Q: The target is a pentatricopeptide repeat-containing protein from rosids: MKESGSKPSTSTLNILINEYAKVDGAIESTKLLELMSQEENIQPNDRTYNHLVKAWCNRKNIKEARNVVYKMLASSGIYPNVVMYNTIARAYAEVAKTYKAEQMIFEMQTNKVAPNECACGIIVSGYSKEGNTTDALRFVYRMKELGL

The starting antibody Fv is: VH: QVQLVQSGAEVKKPGASVKVSCKASGYTFKKYYISWVRQAPGQGIEWMGWIRAKNDATNYAQKVQGRVTMTTDRSTSTAYMDLRSLRSDDTAVYYCARINYNSTFLSFYFTGMDVWGQGTTVTVSS VL: DVVMTQSPLSLPVTLGQPASISCRSSQSFEDSDGPTYLNWFQQRPGQSPRRLIYKISNRDSGVPDRFSGSGSGTDFTLKISRVEAEDVGFYYCMQITPSSWTFGGGTKVEIK

Predicted starting complex, target first:
Amino acid sequence: MKESGSKPSTSTLNILINEYAKVDGAIESTKLLELMSQEENIQPNDRTYNHLVKAWCNRKNIKEARNVVYKMLASSGIYPNVVMYNTIARAYAEVAKTYKAEQMIFEMQTNKVAPNECACGIIVSGYSKEGNTTDALRFVYRMKELGL
Amino acid sequence: QVQLVQSGAEVKKPGASVKVSCKASGYTFKKYYISWVRQAPGQGIEWMGWIRAKNDATNYAQKVQGRVTMTTDRSTSTAYMDLRSLRSDDTAVYYCARINYNSTFLSFYFTGMDVWGQGTTVTVSS
Amino acid sequence: DVVMTQSPLSLPVTLGQPASISCRSSQSFEDSDGPTYLNWFQQRPGQSPRRLIYKISNRDSGVPDRFSGSGSGTDFTLKISRVEAEDVGFYYCMQITPSSWTFGGGTKVEIK
């Protein structure tokens, strides 16, 4: 922000991050997040991080999407929500790593975030596309055992 | 000299709460995290959680989730750990420790607890 | 839940001889869901813990060069090339992530 102008608000920065994410600008969006974290008056929120995670997942860079999640927790104290977990789980399933997507679902429960039907569908569909009927069935019974 | 000085020993009954303080000096308090750990008599070390001094962002260990609250007072460079619903197995020496970290454009990681307080003995007995 | 297992639990050592402490993780650090590092701590009798090694192999300031750390995956080692009398005490490994910190059970080093 120019030194003579007003500082951008959290809402304004979120809009910019979302616009960069739409045009495959995950790197630019991450740079904006770092700038936000340096400003004491400007706090990223869950919407900010959700956009960034989606942007990295769209680039198939799940490692960086997960790094965003850890920065979110460590820097802002914001715990992942169901939308964020599902976004990453879907990204894993798309690259035929459904077992990691399943690990994300059980991480949700450990962190007291209830998986939803969408989360379960991601895992079942992922295993089915990989031809892994055994793990798809095991997962269904495991979810029923946990009351989901 | 970087130093963490903790509050004195506490004796509590089951069901009570305890609040331990950790006063930092010799460094810029808000630039670091504070970890809380505990060590029961004759036992190993158990991590309880960390707090970021800049904004009070927290992460609590699952074992104490729901019973612990960590806060800071940046004006006095002091961190606090409040443990509620005390049980006899909460008897331990409680330590605070400063956490360093690296944060770059694309990564974040903690480097660990580089400076430790002297410990605060909390005894929970009937 | 990650478990960090140290061995041996007790390590009697002759002065001037090497000592080696093992720390094993139940989950490979390469399979962790984020940056994961291992620290080593020393706790002398009656004292607070002191960090010796961070990020697997980096010695902390003021730590003698007889201490070294190594390892990867699930297996990590702290070595003391020549044990001195001041090295008596407990040694702990610890896994660090942003979300979870786990200590090993400890290894008591003593002079026989």
């Amino acid at each position: 922000m120019k030194e003579s102008g007003s500082k951008p608000s959290t809402s304004t920065l979120n809009i910019l991050i979302n616009e960069y994410a739409k045009v495959d600008g995950a790197i630019e969006s991450t740079k904006l997040l770092e700038l936000m974290s340096q400003e004491e008056n400007i706090q990223p929120n869950d919407r900010t991080y959700n956009h960034l995670v989606k942007a990295w997942c769209n680039r198939k860079n799940i490692k960086e999407a997960r790094n965003v999640v850890y920065k979110m927790l460590a820097s802002s104290g914001i715990y992942p929500n169901v939308v964020m977990y599902n976004t990453i789980a879907r990204a894993y399933a798309e690259v035929a790593k459904t077992y990691k997507a399943e690990q994300m679902i059980f991480e949700m429960q450990t962190n007291k975030v209830a998986p939803n039907e969408c989360a379960c569908g991601i895992i079942v569909s992922g295993y089915s596309k990989e031809g892994n009927t055994t793990d798809a069935l095991r997962f269904v019974y495991r979810m029923k055992e946990l009351g989901l | 000299q970087v130093q963490l000085v903790q509050s004195g020993a506490e004796v509590k009954k089951p069901g009570a709460s305890v609040k331990v303080s950790c006063k930092a000096s010799g460094y810029t308090f808000k630039k670091y995290y504070i970890s809380w750990v505990r060590q029961a008599p004759g036992q190993g070390i158990e991590w309880m959680g960390w707090i970021r001094a800049k904004n009070d962002a927290t992460n609590y260990a699952q074992k104490v989730q729901g019973r612990v609250t960590m806060t800071t007072d940046r004006s006095t460079s002091t961190a606090y750990m409040d443990l509620r619903s005390l049980r006899s197995d909460d008897t331990a020496v409680y330590y605070c420790a400063r956490i360093n970290y690296n944060s770059t454009f694309l990564s974040f990681y903690f480097t660990g607890m580089d400076v430790w307080g002297q410990g605060t003995t909390v005894t929970v007995s009937s | 839940d990650v478990v960090m297992t140290q061995s041996p639990l007790s390590l009697p050592v002759t002065l001037g001889q090497p000592a080696s402490i093992s720390c094993r993780s139940s989950q490979s650090f390469e399979d962790s869901d984020g940056p994961t590092y291992l620290n080593w701590f020393q706790q002398r009798p009656g004292q607070s813990p002191r960090r010796l090694i961070y990020k697997i192999s980096n010695r902390d300031s003021g730590v003698p060069d007889r201490f070294s750390g190594s390892g990867s995956g699930t297996d990590f080692t702290l070595k003391i090339s020549r044990v001195e009398a001041e090295d008596v005490g407990f040694y702990y490994c610890m896994q660090i992530t942003p979300s979870s910190w786990t200590f090993g059970g400890g290894t008591k080093v003593e002079i026989k």

A: All structures and outcomes here come from predictions, not measurements.

Q: Numbering sequentially along each chain, what do VH L106I and VL S99L do in the first round?

A: Computed binding stays about level. VH I106 keeps the hydrogen bond to target N67, which uses the binder's backbone and so need not depend on the side chain. VL S99 only grazes target Y70 and L73, while leucine rests against target E107. Neither substitution is kept.

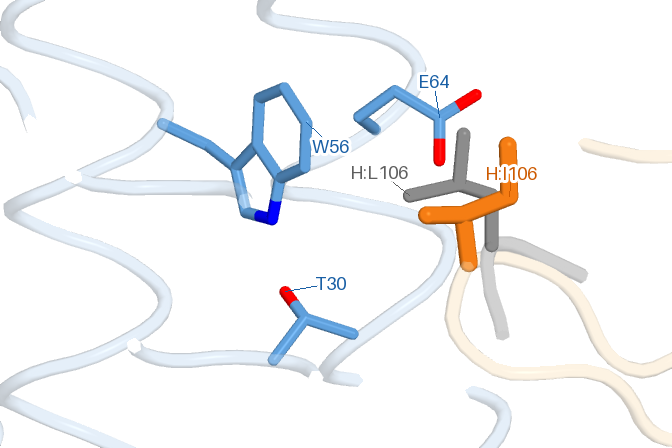
VH L106I near target T30, W56 and E64, with the old side chain gray, the new one orange and target residues blue. Throughout, dashed lines are the polar contacts of just the one model drawn; the text goes by what most predictions agree on, which may be fewer bonds.

Q: What about VH W50K and F105V with VL P35H?

A: Computed binding goes down sharply. Beforehand, VH W50 lies against target L73 and A74, VH F105 covers target I27, T30 and K31, and VL P35 skims target N67. The variant cannot be placed reliably. Losing two aromatic rings from helical surfaces is a plausible cause, but the three effects cannot be separated.

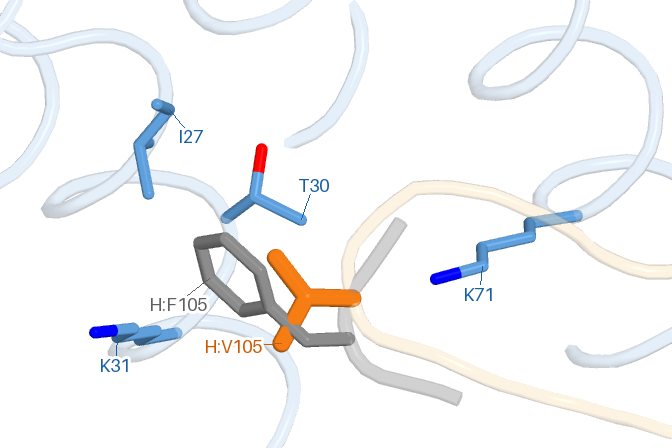
VH F105V beside target I27, T30, K31 and K71.

Q: And VH Y33I with VL D33W?

A: This pair sends computed binding far down. VH Y33 both touches target A74 and hydrogen-bonds to its backbone, a bond isoleucine's side chain cannot make. VL D33 sits against target R66, where a small acid may fit better than a bulky ring. The new contacts are too uncertain to confirm either idea.

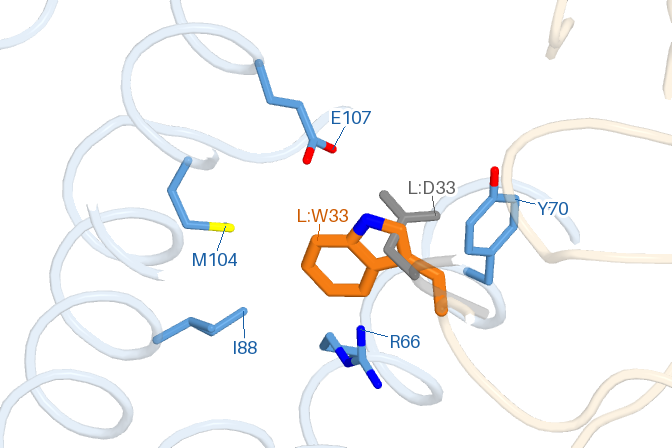
VL D33W with target R66, Y70, I88, M104 and E107.

Q: How do VH R52E and S107E fare?

A: Computed binding drops steeply. VH R52 originally lies along target S75 and donates a hydrogen bond to its backbone, while VH S107 brushes target K71. No dependable arrangement emerges for the variant, but glutamate cannot replace arginine as a donor, which may contribute.

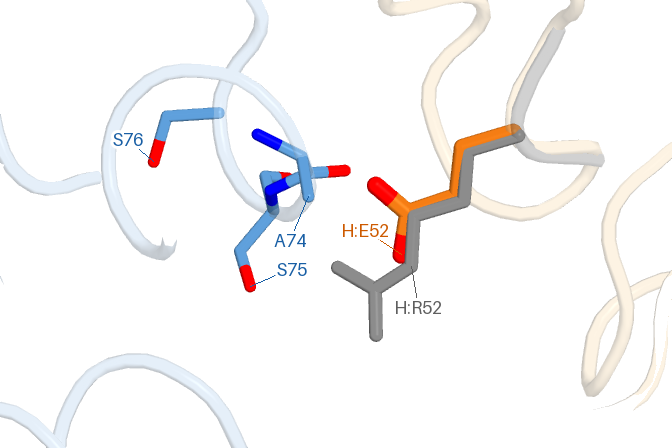
VH R52E overlaid on the earlier design's pose, near target A74, S75 and S76.

Q: What happens with VH Y33F and N55V?

A: There is a large fall in computed binding. VH Y33 and N55 hydrogen-bond to the backbone of target A74 and S75, respectively. Phenylalanine lacks the hydroxyl and valine lacks the amide, so both bonds are probably lost, although the variant's position is unresolved.

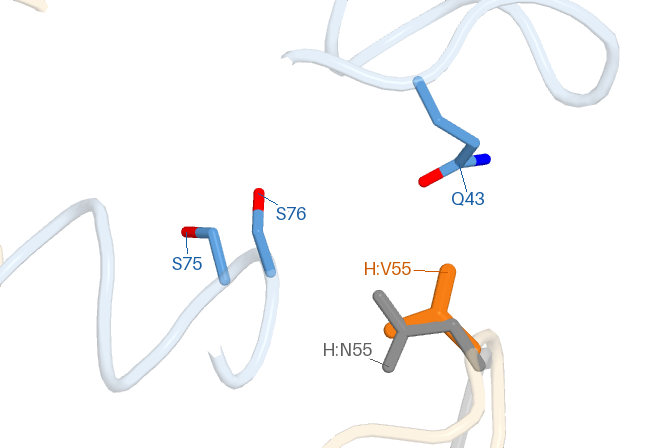
VH N55V superimposed on the earlier design's pose, with target Q43, S75 and S76.

Q: What follows from VH R52V with VL D33N?

A: Computed binding goes a long way down, so the starting sequence remains the best design so far. Valine lacks the reach and donor groups that VH R52 offers target S75, and VL D33N removes a negative charge beside target R66. Either could matter, and there is no trustworthy structure to tell them apart.

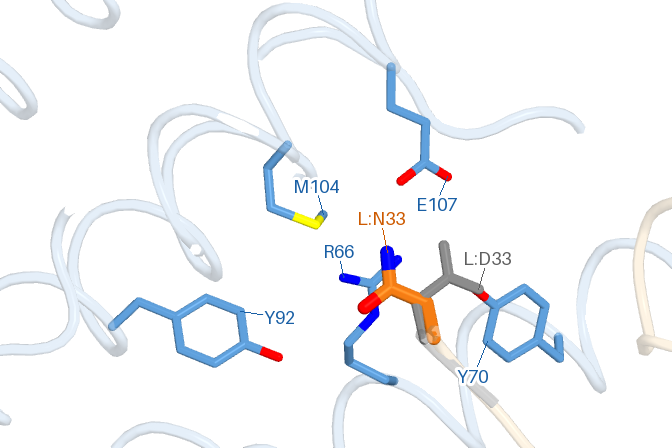
VL D33N laid over the earlier design's pose, among target R66, Y70 and Y92.

Q: How about VL S32E and S99L?

A: Computed binding goes up, and both substitutions are carried forward. VL S32 has no consistent partner, whereas glutamate forms a salt bridge with target K97. VL L99 replaces serine's light touch with packing against target Y70, L73, P80 and E107, a largely nonpolar patch that suits leucine. The same leucine brings no net gain alongside VH L106I, so its value may depend on its company.

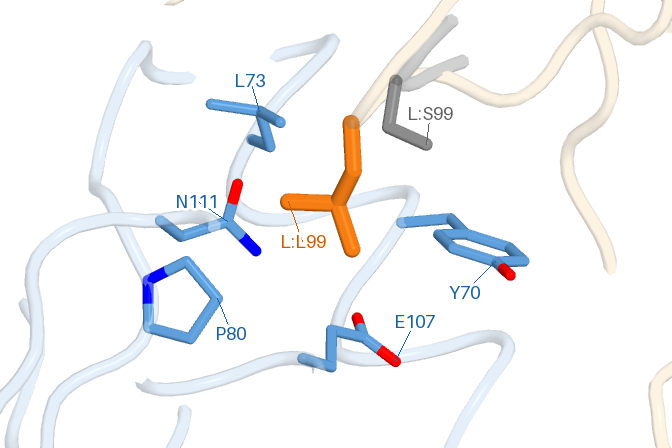
VL S99L among target Y70, L73, P80, E107 and N111.

Q: On that background, what do VH K30T and Y33H do?

A: They take computed binding down and are discarded. VH K30 pairs with target E40 in the starting design, but by now has no stable contact, and neither does threonine. VH H33 retains the hydrogen bond to target A74 but loses the packing against it. VH F110 picks up contact with that alanine, apparently without compensating. This suggests that tyrosine's ring matters as well as its hydroxyl.

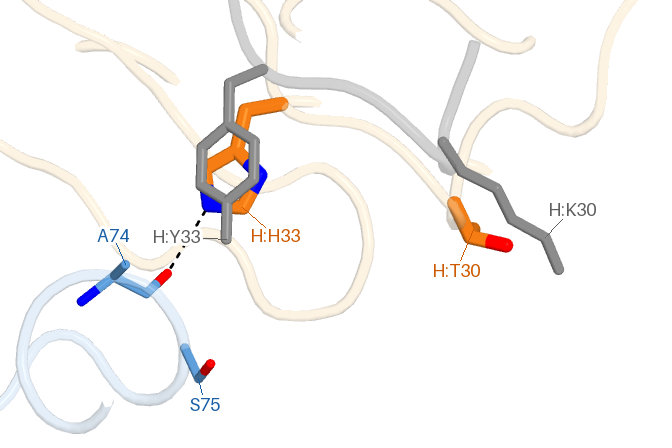
VH Y33H and K30T, shown with target A74 and S75.

Q: What comes of VH F105P and L106F?

A: Computed binding rises, making this the best design so far. Going in, VH F105 covers target T30, K31 and E34, and VH L106 touches target W56. Afterward, VH P105 rests on target E34 and makes a backbone hydrogen bond to target K71. VH F106 spans target I27, T30, K31, W56 and E64, keeping its backbone bond to target N67.

Proline may steady the loop while the relocated ring fills space between helices. Elsewhere, VL D1 gains a hydrogen bond to target T110, and VL P98 meets target A74.

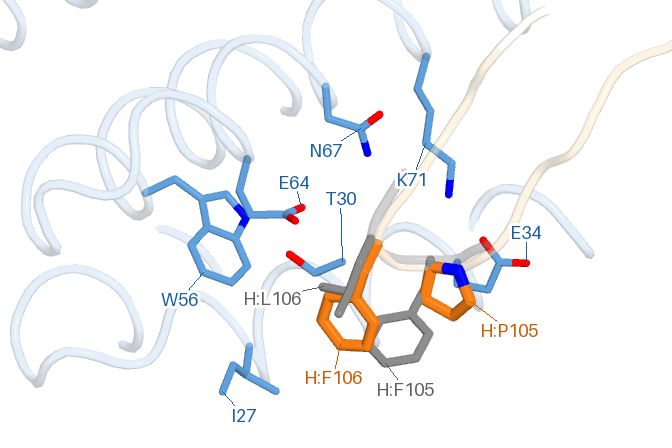
VH L106F and F105P with target I27, T30, E34, W56, E64, N67 and K71.

Q: And VH S103L with F106Y?

A: Computed binding goes down, and neither is kept. VH L103 sits more fully against target K71 than serine does, but VH Y106 retains only the packing with target T30 and W56. VH residues 106 and 108 lose their backbone bonds to target N67, and VL P98 leaves target A74. The added hydroxyl may be hard to accommodate, though this round does not isolate it.

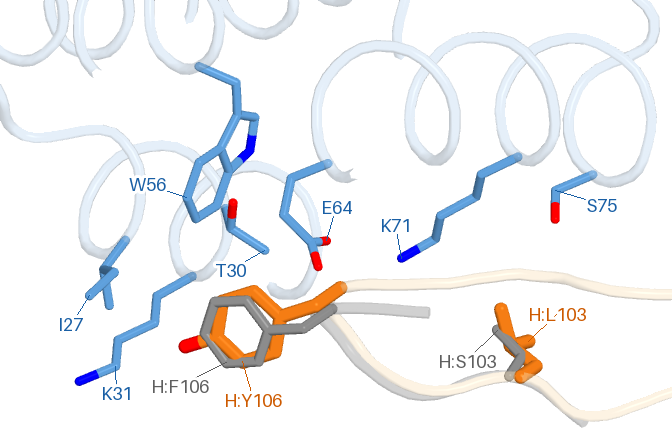
VH F106Y and S103L near target I27, T30, K31, W56, E64 and K71.

Q: What about VH S107R and F110V with VL L99Q?

A: Down goes computed binding, by a wide margin. VH S107 only skims target N67 and K71, while arginine brings a positive charge near target K63, probably causing repulsion. VH position 110 makes marginal contact either way. VL Q99 trades leucine's nonpolar patch for a hydrogen bond to target E107 and contact with target N111.

VH K54 and A57 gain contacts, but VH P105, VH F108 and VL D1 lose hydrogen bonds, suggesting a broader shift.

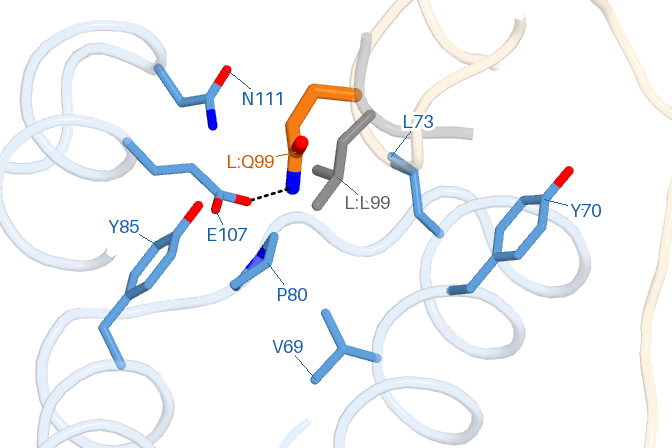
VL L99Q among target Y70, L73, P80, E107 and N111.

Q: How does VH Y33I do with VL L99R?

A: Computed binding falls heavily. Isoleucine removes the ring and hydroxyl that engage target A74, and arginine puts a charge where VL L99 meets target Y70, L73 and P80. Both look unfavorable, but that inference rests on the old contacts because the new placement is uncertain.

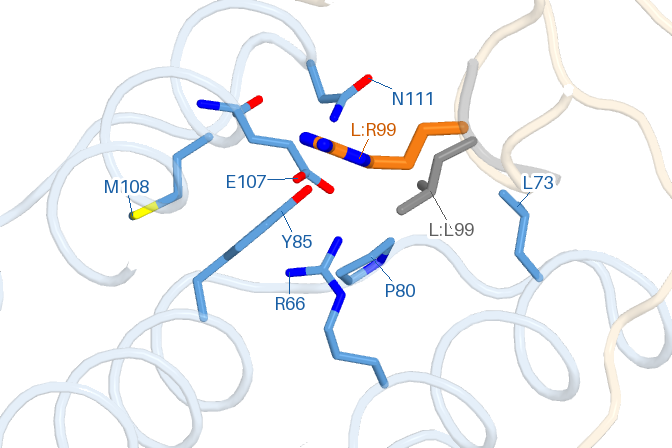
VL L99R overlaid on the earlier design's pose, near target L73, P80, Y85 and E107.

Q: What do VH R52E and F106Y do together?

A: They drive computed binding far down, leaving the best design so far unchanged. The variant has no reliable docking position. It probably sacrifices the bond from VH R52 to target S75 and may disturb the fit of VH F106 around target W56. Each substitution also appears in an earlier losing pair, but never alone.

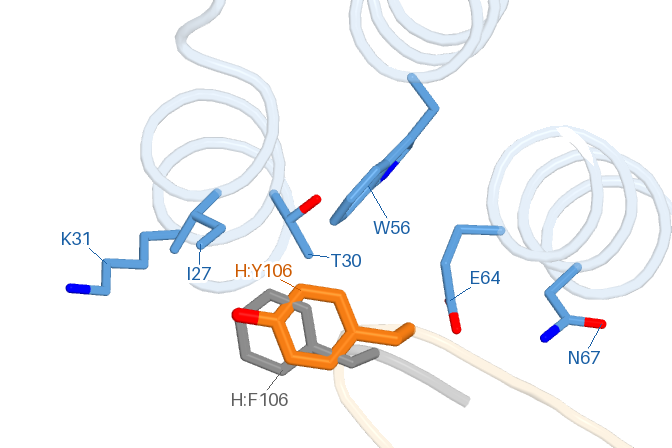
VH F106Y beside target I27, T30, K31, W56, E64 and N67.

Q: And VH K30T with VL G34V and P98V?

A: Computed binding goes up, and all three are kept. VH position 30 still lacks a regular partner. VL V34 lightly touches target R66 and Y70, where glycine has no steady contact. VL V98 keeps proline's contact with target Y70 and exchanges target A74 for L73, a reasonable match for a branched nonpolar side chain.

Farther away, VH K54 and S103 gain hydrogen bonds to target S37 and E34, respectively, and VL D31 forms a salt bridge with target K100. VL D1, T97 and L99 lose contacts with target T110, Y70 and P80, respectively. The benefit may therefore come partly from the interface resettling.

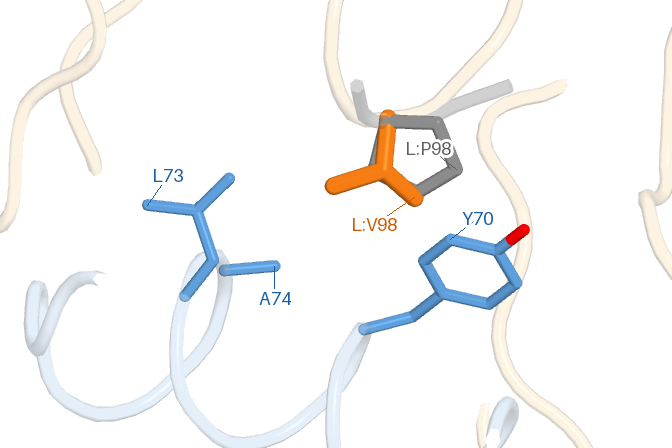
VL P98V next to target Y70, L73 and A74.

Q: Which design is best overall?

A: The one carrying VH K30T, F105P and L106F with VL S32E, G34V, P98V and S99L: VH: QVQLVQSGAEVKKPGASVKVSCKASGYTFTKYYISWVRQAPGQGIEWMGWIRAKNDATNYAQKVQGRVTMTTDRSTSTAYMDLRSLRSDDTAVYYCARINYNSTPFSFYFTGMDVWGQGTTVTVSS VL: DVVMTQSPLSLPVTLGQPASISCRSSQSFEDEDVPTYLNWFQQRPGQSPRRLIYKISNRDSGVPDRFSGSGSGTDFTLKISRVEAEDVGFYYCMQITVLSWTFGGGTKVEIK

Its computed binding is far above the start's, and its interface is predicted with moderate confidence.

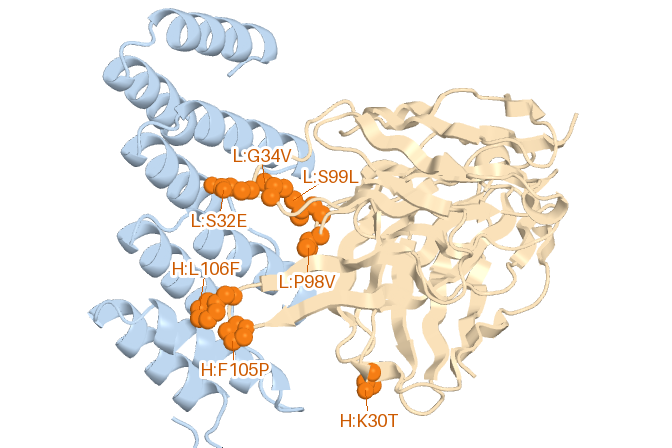
The whole final complex, with the target pale blue, the binder pale orange and side chains that differ from the start as orange spheres.

Q: What does this target want from a binder?

A: The predictions favor hydrogen-bond donors facing the backbone of target A74 and S75, supplied by VH Y33, R52 and N55, with aromatic packing nearby from VH W50 and F108. They favor VH P105 followed by F106, whose plain ring reaches target I27, T30, K31 and W56.

On VL, they favor nonpolar V98 and L99, near target Y70, L73 and E107, and acids facing target lysines. VL D31 and D33 end up paired with target K100, while the VL E32 bridge is not among the final contacts.

They disfavor replacing those donors, adding a hydroxyl at VH 106, placing positive charge near target K63, or putting glutamine or arginine at VL 99. Because every round combines substitutions, each single-position preference remains an inference.